Biochemist: The target is a helix-turn-helix domain-containing protein from Endozoicomonas, or possibly one domain of it: MDIEDLIIKGHLPSEVICTPKAFAQSLDISEHVVRHWMKQGLLPLFRIGRRVFINMLLLREQIAKGQNNIPLK

The starting binder is a nanobody: QVQLVESGGGLVQAGGSLRLSCAASGSLRSINSMGWYRQAPGKERELVAAIFSNGSTNYADSVKGRFTISRDNAKNTVYLQMNSLKPEDTAVYYCNFQDLYEDDDELLMEDYWGKGTPVTVSS

Predicted structure:
């Protein structure tokens, strides 16, 4: 069961971790763009085994502290 | 196959300094992080320091202010400058590279580990 399925079924809220696909859908952008951002170290990551997710909890903390711009390089 | 080779360990008196190096052989494509872990006898392996692709760093509380991680991306090499060494720093130090890559429609992370370089800090 992937993490997005857990969120849909109410098992794991999306405010903790997020798949690249779900994150892209929420922003109405390509999943390839999100994966590129992840590989460039522009988004905080969370790892389960070999699978990689976006650490939404850390991302919200960064935004709340005024880190409102992710530099695209 | 990627292989990591550590160097720079050894015996040093308390208060002294050492500089560890770890170079990767083979082809790495998308390094997420480079880092150092250590394991003292009878203890579990613990993170010492890591440097991420965006340049940010993470240090164990026990080494903050004394150790500095740095890298040379052109040489796929990570360094650990260890100053003000204490007997408690005695351990085998391992380098770790995390390769973040795509396989089909999945984003995956693979760990590579060195064989370790022993560091002994005498009182």
């Amino acid at each position: 069961m992937d993490i997005e399925d857990l969120i849909i079924k109410g098992h794991l809220p999306s405010e903790v971790i997020c798949t690249p696909k779900a994150f892209a859908q929420s922003l109405d952008i390509s999943e390839h763009v999100v994966r590129h951002w992840m590989k460039q170290g522009l988004l905080p990551l969370f790892r389960i085994g070999r699978r990689v997710f976006i650490n939404m909890l850390l991302l919200r903390e960064q935004i709340a502290k005024g880190q409102n711009n992710i530099p695209l390089k | 196959q990627v292989q990591l080779v550590e160097s720079g360990g050894g015996l040093v008196q308390a208060g002294g300094s050492l500089r560890l190096s770890c170079a990767a052989s083979g082809s790495l494509r998308s390094i997420n992080s480079m880092g150092w872990y250590r394991q003292a006898p009878g203890k579990e392996r613990e993170l010492v320091a890591a440097i991420f692709s965006n340049g940010s760093t993470n240090y164990a509380d026990s080494v903050k202010g004394r150790f500095t991680i740095s890298r040379d991306n052109a040489k796929n090499t990570v360094y650990l400058q260890m100053n003000s060494l204490k007997p408690e720093d005695t351990a085998v130090y391992y380098c770790n590279f995390q390769d973040l890559y795509e396989d089909d429609d999945e984003l995956l992370m693979e760990d590579y580990w060195g064989k370790g370089t022993p560091v002994t800090v005498s009182s």

How does it sit on the target?

Structural biologist: Every structure and effect here comes from a computed assessment of the interface, not from measurement. Numbering runs sequentially along each chain.

The binder's CDR3 loop makes most of the contacts. Its Leu100, Leu107 and Met109 cover a patch formed by the target's Met38, Lys39, Arg47 and Val52, and Met109 pairs backbones with target Arg50. Around them, binder Glu102, Glu110 and Asp111 form salt bridges with the target's Arg35, Lys39, Arg47 and Arg50. In CDR2, Asn54 hydrogen-bonds to the backbone of target Gly41. This design is our initial baseline.

Biochemist: What does Ser56→Phe do in CDR2?

Structural biologist: Ser56 has no lasting contact with the target, and computed binding is about the same after the mutation. The ring only grazes target Gln40 and Gly41. Binder Phe52 and Asn54 gain packing there, while Leu107 loses contact with target Lys39. The baseline stays.

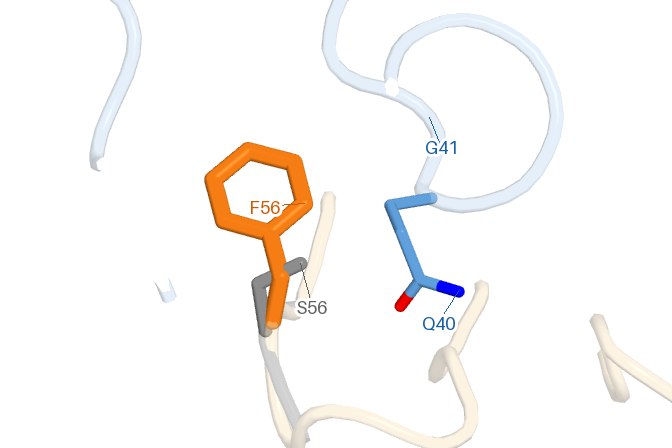
Ser56→Phe near target Gln40 and Gly41, with the old binder laid onto the new pose, the old side chain gray, the new one orange and target residues blue. Here and below, any dashes link polar atoms that lie close in one sampled model; only those that persist from model to model count as bonds in the text.

Biochemist: And Leu107→Lys in CDR3?

Structural biologist: The leucine rests against target Met38 and Lys39. Lysine is expected to hurt badly, so it is dropped. No reliable pose emerges, but a likely reason is that it trades nonpolar packing for a positive charge near the target's Arg35 and Lys39.

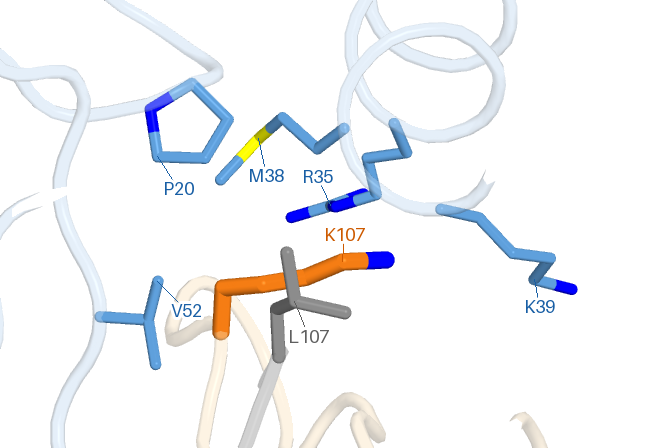
Leu107→Lys beside target Arg35, Met38 and Lys39.

Biochemist: What about Ser53→Thr, Asn54→Asp and Leu107→His together?

Structural biologist: In CDR2, Ser53 skims target residues 39 to 41 and Asn54 bonds to Gly41, while Leu107 lies on target Met38 and Lys39. Computed binding goes down, and the baseline holds. The new placement is uncertain. Histidine may fit the leucine's site poorly, but the CDR2 mutations could equally be responsible.

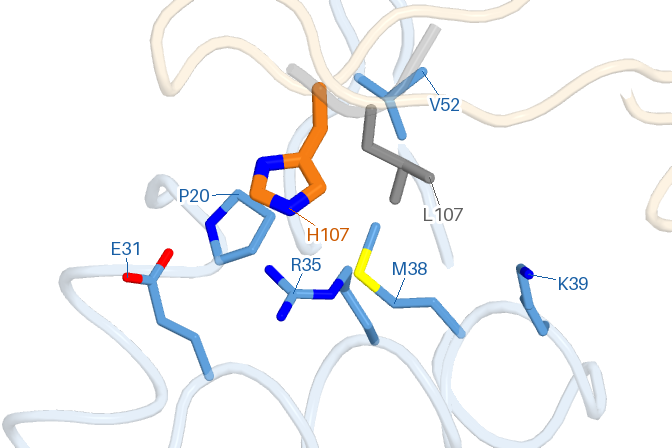
Leu107→His with target Pro20, Arg35, Met38 and Lys39.

Biochemist: How does Ser30→Asp fare in CDR1?

Structural biologist: Ser30 just brushes target Lys39. Computed binding hardly moves, so serine stays. The aspartate finds no steady partner, which may explain why its charge adds nothing. Elsewhere, binder Phe52 and Ser53 gain contacts around target Gln40, and Leu107 loses its packing against target Lys39.

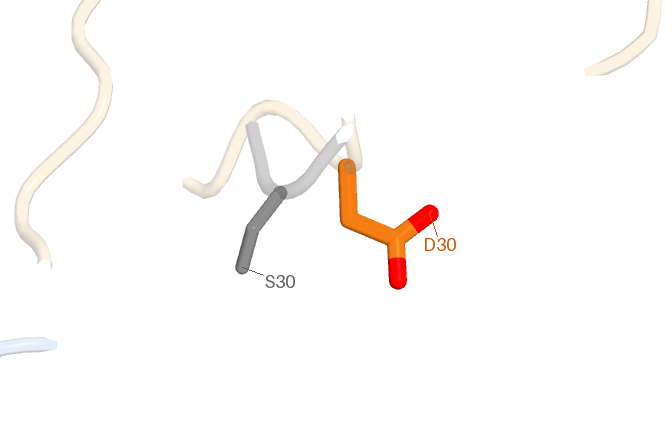
Ser30→Asp, with the old binder laid onto the new pose and no target residue close enough to draw.

Biochemist: Suppose a CDR3 acid is shortened, with Glu102→Asp.

Structural biologist: Glu102 leans on target Arg35 and forms salt bridges with it and Lys39. The mutation is expected to make little difference and is not kept. Aspartate loses the packing but retains both bridges, suggesting that either length serves here.

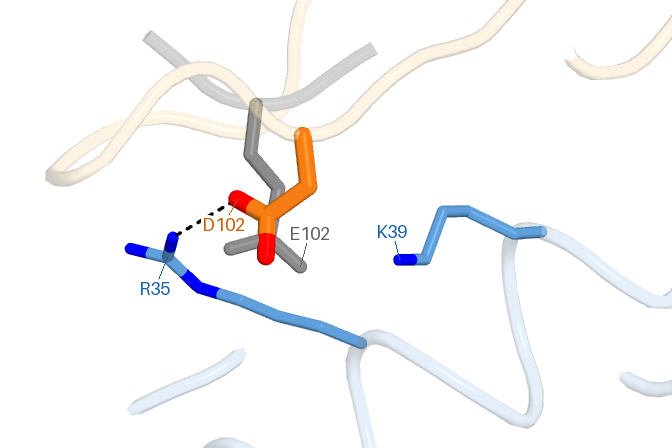
Glu102→Asp with target Arg35 and Lys39.

Biochemist: And the same swap further along, Glu110→Asp?

Structural biologist: Glu110 makes a salt bridge with target Arg50. Computed binding goes up, and this candidate becomes the baseline. Aspartate makes the same bridge, so that contact alone doesn't explain the gain. Perhaps the shorter side chain gives up less freedom when it pairs. In this baseline, binder Leu107 also pairs backbones with target Val52.

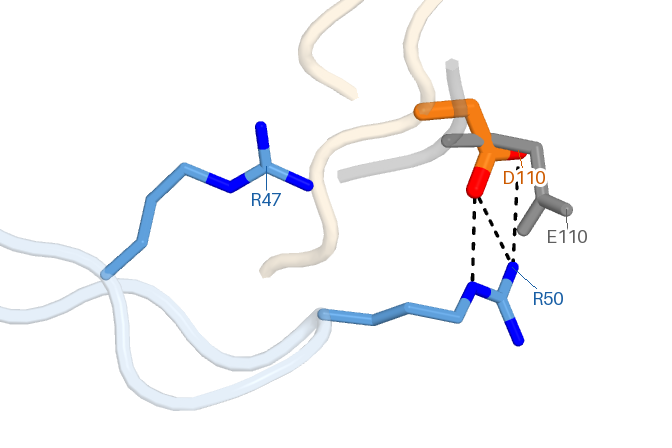
Glu110→Asp with target Arg47 and Arg50.

Biochemist: What comes of Leu100→Ile, Leu108→Gln and Met109→Tyr?

Structural biologist: All are in CDR3. Leu100 touches target Lys39 and Val52, Leu108 lies along target Arg50 and Arg51, and Met109 sits against target Arg47 and Val52, with backbone bonds to Arg47 and Arg50. Computed binding goes down sharply, and none is kept. There is no dependable pose to inspect. Altered branching, a polar amide and a bulky ring could each disturb the central packing.

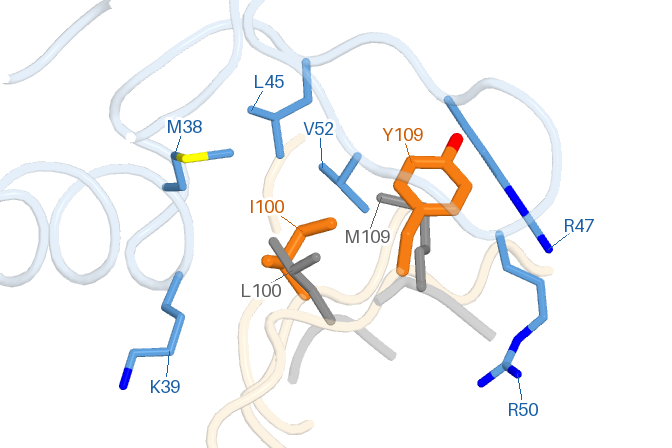
Met109→Tyr and Leu100→Ile among target Lys39, Arg47, Arg50 and Val52.

Biochemist: How about Gln98→Glu, Leu108→Gly and Met109→Ile?

Structural biologist: Gln98, also in CDR3, only grazes target Arg47, while the other two cover the target strands carrying Arg47 and Arg50 to Val52. This set is expected to hurt greatly, leaving the baseline as it is. The binder cannot be placed with confidence. Glycine removes a packing side chain and loosens the backbone, and isoleucine lacks methionine's reach, so either might weaken the strand pairing.

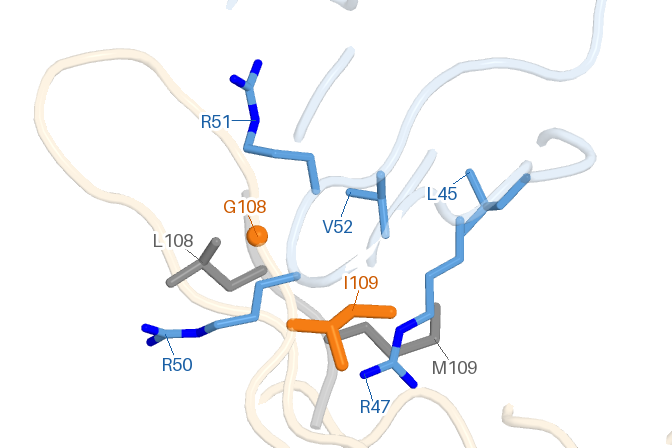
Met109→Ile and Leu108→Gly with target Arg47, Arg50, Arg51 and Val52.

Biochemist: The next candidate exchanges acids in CDR3: Glu102→Asp, Glu106→Asp and Asp110→Glu. What happens?

Structural biologist: In the baseline, Glu102 contacts target Arg35 and bridges to Lys39, Glu106 brushes target Arg35, and Asp110 pairs with target Arg50. Computed binding stays roughly level, so the baseline is unchanged. Asp102 bridges to both its partners, and Glu110 keeps its own. Asp106 gains a salt bridge to target Arg51 and a backbone hydrogen bond to Arg35. Those additions may offset the return to glutamate at 110.

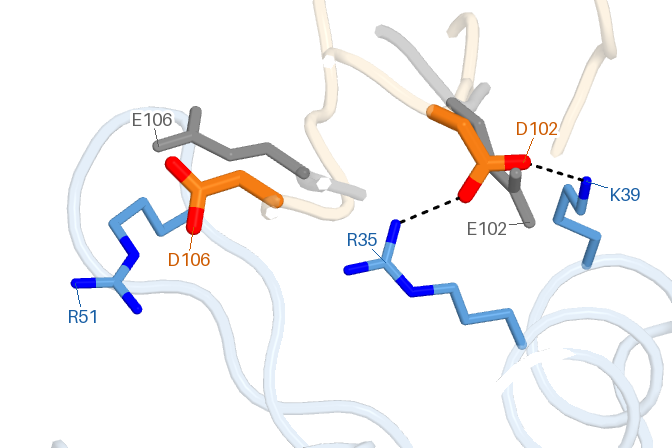
Glu102→Asp and Glu106→Asp with target Arg35, Lys39 and Arg51.

Biochemist: What of Ser53→Asn, Leu107→Trp and Asp111→His?

Structural biologist: Ser53 lightly touches the target around Gln40, Leu107 nestles against target Met38, Lys39 and Val52, and Asp111 bridges to target Arg47. The combination is expected to hurt and is set aside. Without a trustworthy pose, I can only suggest crowding by tryptophan or loss of the charge pair.

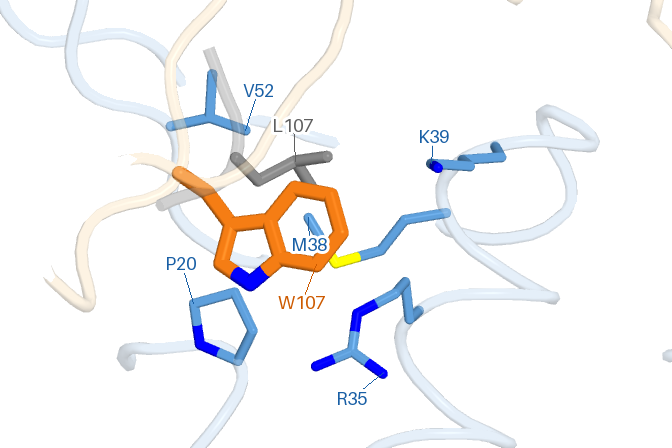
Leu107→Trp among target Pro20, Met38, Lys39 and Val52.

Biochemist: And Asp111→Thr alone?

Structural biologist: That replaces the acid paired with target Arg47. Computed binding goes down, so aspartate stays. Threonine still hydrogen-bonds to the arginine, but a neutral hydroxyl is probably a poor substitute for a salt bridge. CDR2 contacts also shift: Asn54 leaves target Gly41 for Gln40, and Phe52 meets Gly41.

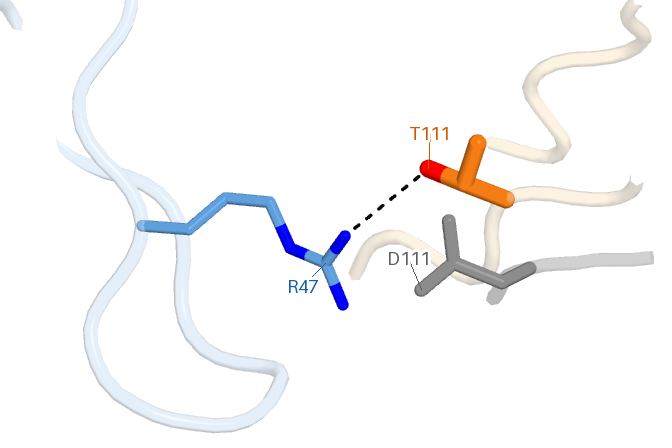
Asp111→Thr beside target Arg47.

Biochemist: What do Asn32→Asp, Leu107→Asp and Leu108→Phe do?

Structural biologist: Asn32 in CDR1 scarcely reaches target Leu45. Leu107 covers target Met38, Lys39 and Val52, and Leu108 lies on target Arg50 and Arg51. Together the mutations are expected to help, and all three enter the baseline.

Asp32 now rests against target Lys39. Asp107 keeps the backbone pairing with target Val52, touches Pro20 and forms a salt bridge with Arg35, while Phe108 covers the same arginines as the leucine. Binder Phe52 and Ser53 gain contacts around target Gln40, though Asn54 lets go of target Gly41 and Glu102 loses its bridge to target Lys39. An acid at 107 plausibly suits the positive surroundings that disfavor lysine, and aromatic rings stack well on arginine, but no single mutation can take the credit.

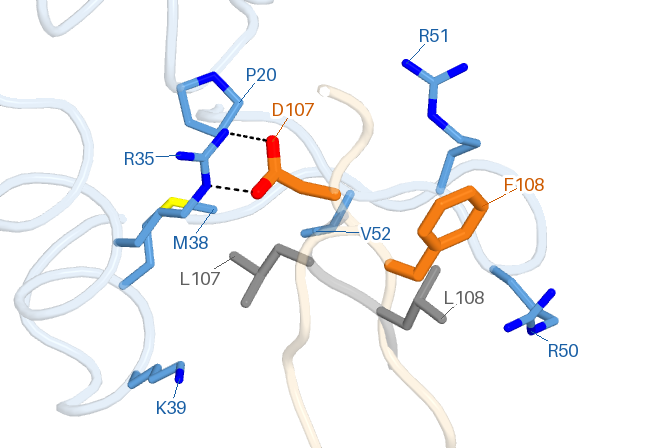
Leu107→Asp and Leu108→Phe with target Pro20, Arg35, Arg50, Arg51 and Val52.

Biochemist: Then what about Tyr101→Pro, Asp105→Leu and Asp107→Leu in CDR3?

Structural biologist: Tyr101 hydrogen-bonds to target Arg50, Asp105 sits near the like-charged target Glu31, and Asp107 bridges to target Arg35. Computed binding goes down steeply, and the candidate is discarded. Its pose is unresolved. Earlier baselines accommodate leucine at 107, so I suspect more than the lost bridge: proline removes the tyrosine's hydrogen bond and may distort the loop.

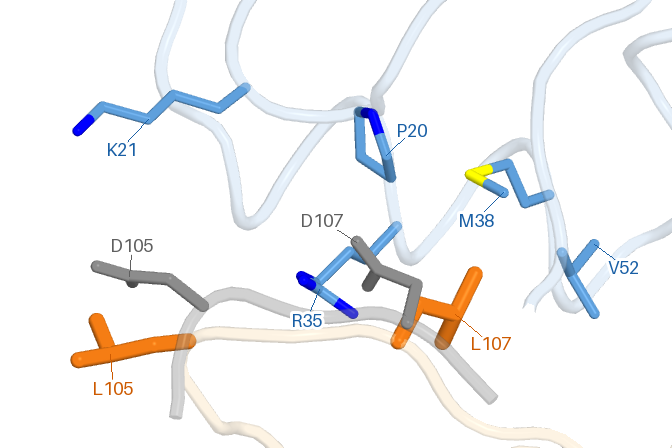
Asp107→Leu and Asp105→Leu with target Pro20, Lys21 and Arg35.

Biochemist: How do Arg29→Ser, Ser56→Phe and Gln98→Trp fare?

Structural biologist: Arg29 in CDR1 has no stable partner, Ser56 skims target Gln40, and Gln98 skims target Arg47. Computed binding goes up, making this the baseline. Ser29 still makes no steady contact, but Phe56 settles on target Leu42 and Trp98 on target Leu45. Target Lys39 gains a salt bridge from Asp32 and a hydrogen bond from the Leu100 backbone, while Met109 loses its backbone bond to target Arg47.

Covering two leucines with aromatic rings is a plausible source of the gain. Since Ser56→Phe alone is neutral in the starting design, any benefit from it seems to depend on other mutations.

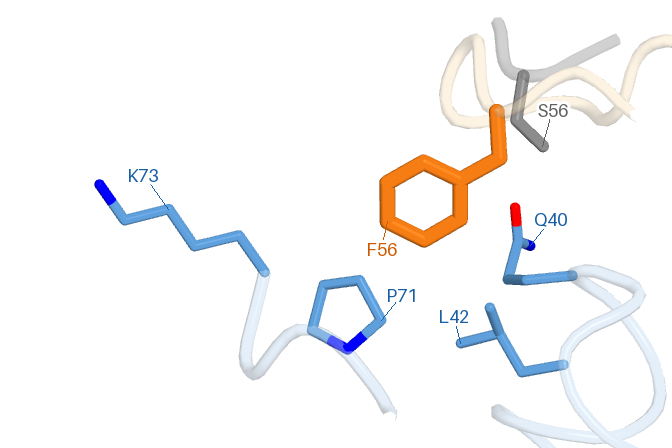
Ser56→Phe with target Gln40, Leu42, Pro71 and Lys73.

Biochemist: What follows from Asn54→Asp, Tyr101→Asp and Phe108→Arg?

Structural biologist: Asn54 now hydrogen-bonds to target Gln40, Tyr101 bonds to target Arg50, and Phe108 lies across target Arg50 and Arg51. These mutations are expected to hurt severely and are not adopted. No convincing pose appears. An arginine facing two arginines probably meets repulsion, although the other replacements may also cost hydrogen bonds.

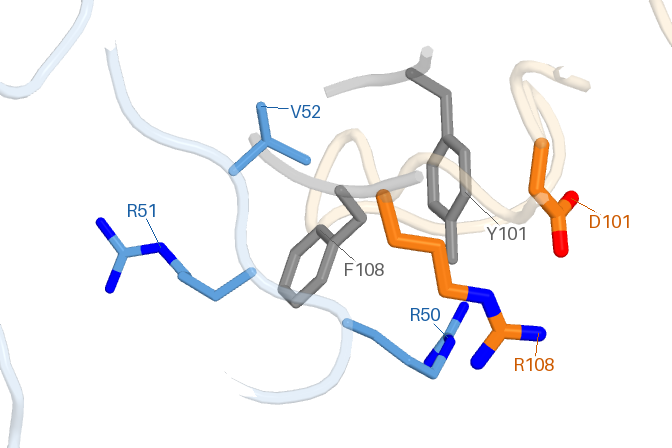
Phe108→Arg and Tyr101→Asp, laid onto the earlier design's pose, with target Arg50, Arg51 and Val52.

Biochemist: And Phe52→Leu, Asp107→Trp and Phe108→Thr?

Structural biologist: Phe52 in CDR2 covers target Gln40 and Gly41, Asp107 engages target Pro20, Arg35 and Val52, and Phe108 rests on target Arg50 and Arg51. Computed binding goes down a long way, so the baseline stands. The geometry is too uncertain to read, but tryptophan may crowd its site while removing a salt bridge, and both other mutations shrink packing surfaces.

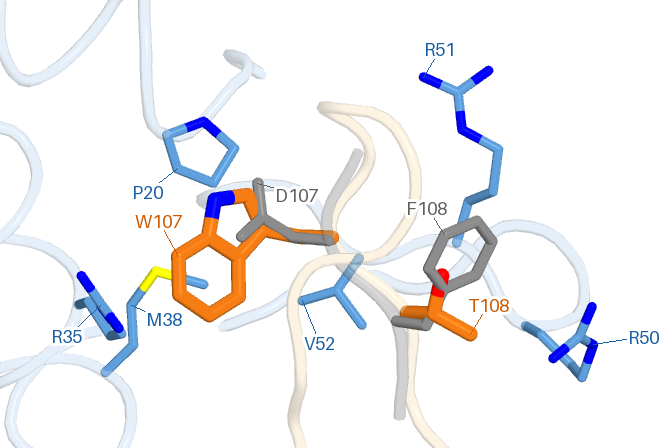
Asp107→Trp and Phe108→Thr with target Pro20, Arg35, Arg50 and Arg51.

Biochemist: Which design comes out best overall?

Structural biologist: The one carrying Arg29→Ser, Asn32→Asp, Ser56→Phe, Gln98→Trp, Leu107→Asp, Leu108→Phe and Glu110→Asp: QVQLVESGGGLVQAGGSLRLSCAASGSLSSIDSMGWYRQAPGKERELVAAIFSNGFTNYADSVKGRFTISRDNAKNTVYLQMNSLKPEDTAVYYCNFWDLYEDDDEDFMDDYWGKGTPVTVSS

Its computed binding is far above that of the start, and its predicted interface is moderately confident.

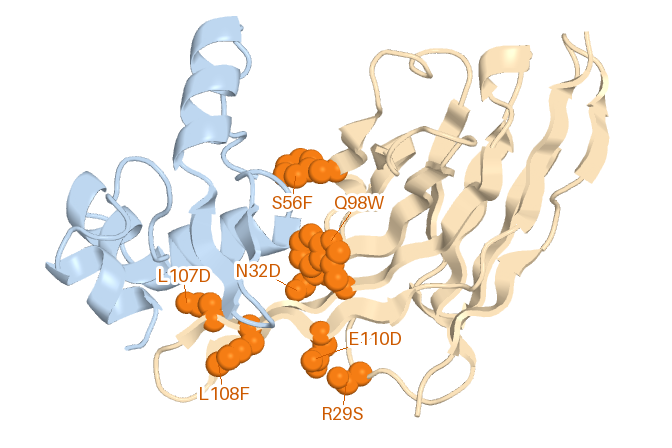
The whole final complex, with the target pale blue, the binder pale orange and side chains that differ from the start as orange spheres.

Biochemist: So what does this target want from a binder?

Structural biologist: The predictions favor a CDR3 whose backbone pairs with target Arg50 and Val52, supported by nonpolar side chains at binder positions 100, 108 and 109. Around that core they favor acids: 32 facing target Lys39, 102 and 107 facing Arg35, 110 facing Arg50, and 111 facing Arg47. Single mutations support aspartate at 110 and 111, while either acid serves at 102.

At the rim, the favored design places aromatic rings at 52, 56 and 98 against target Gln40, Leu42 and Leu45. Its Ser53 and Asn54 hydrogen-bond to target Gln40, and Tyr101 to target Arg50, though support for these features comes from combined mutations.

The clearest thing to avoid is a positive charge at 107. With less certainty about individual causes, the predictions also disfavor tryptophan there, small, polar or positive residues at 108, and replacing Tyr101 or Met109.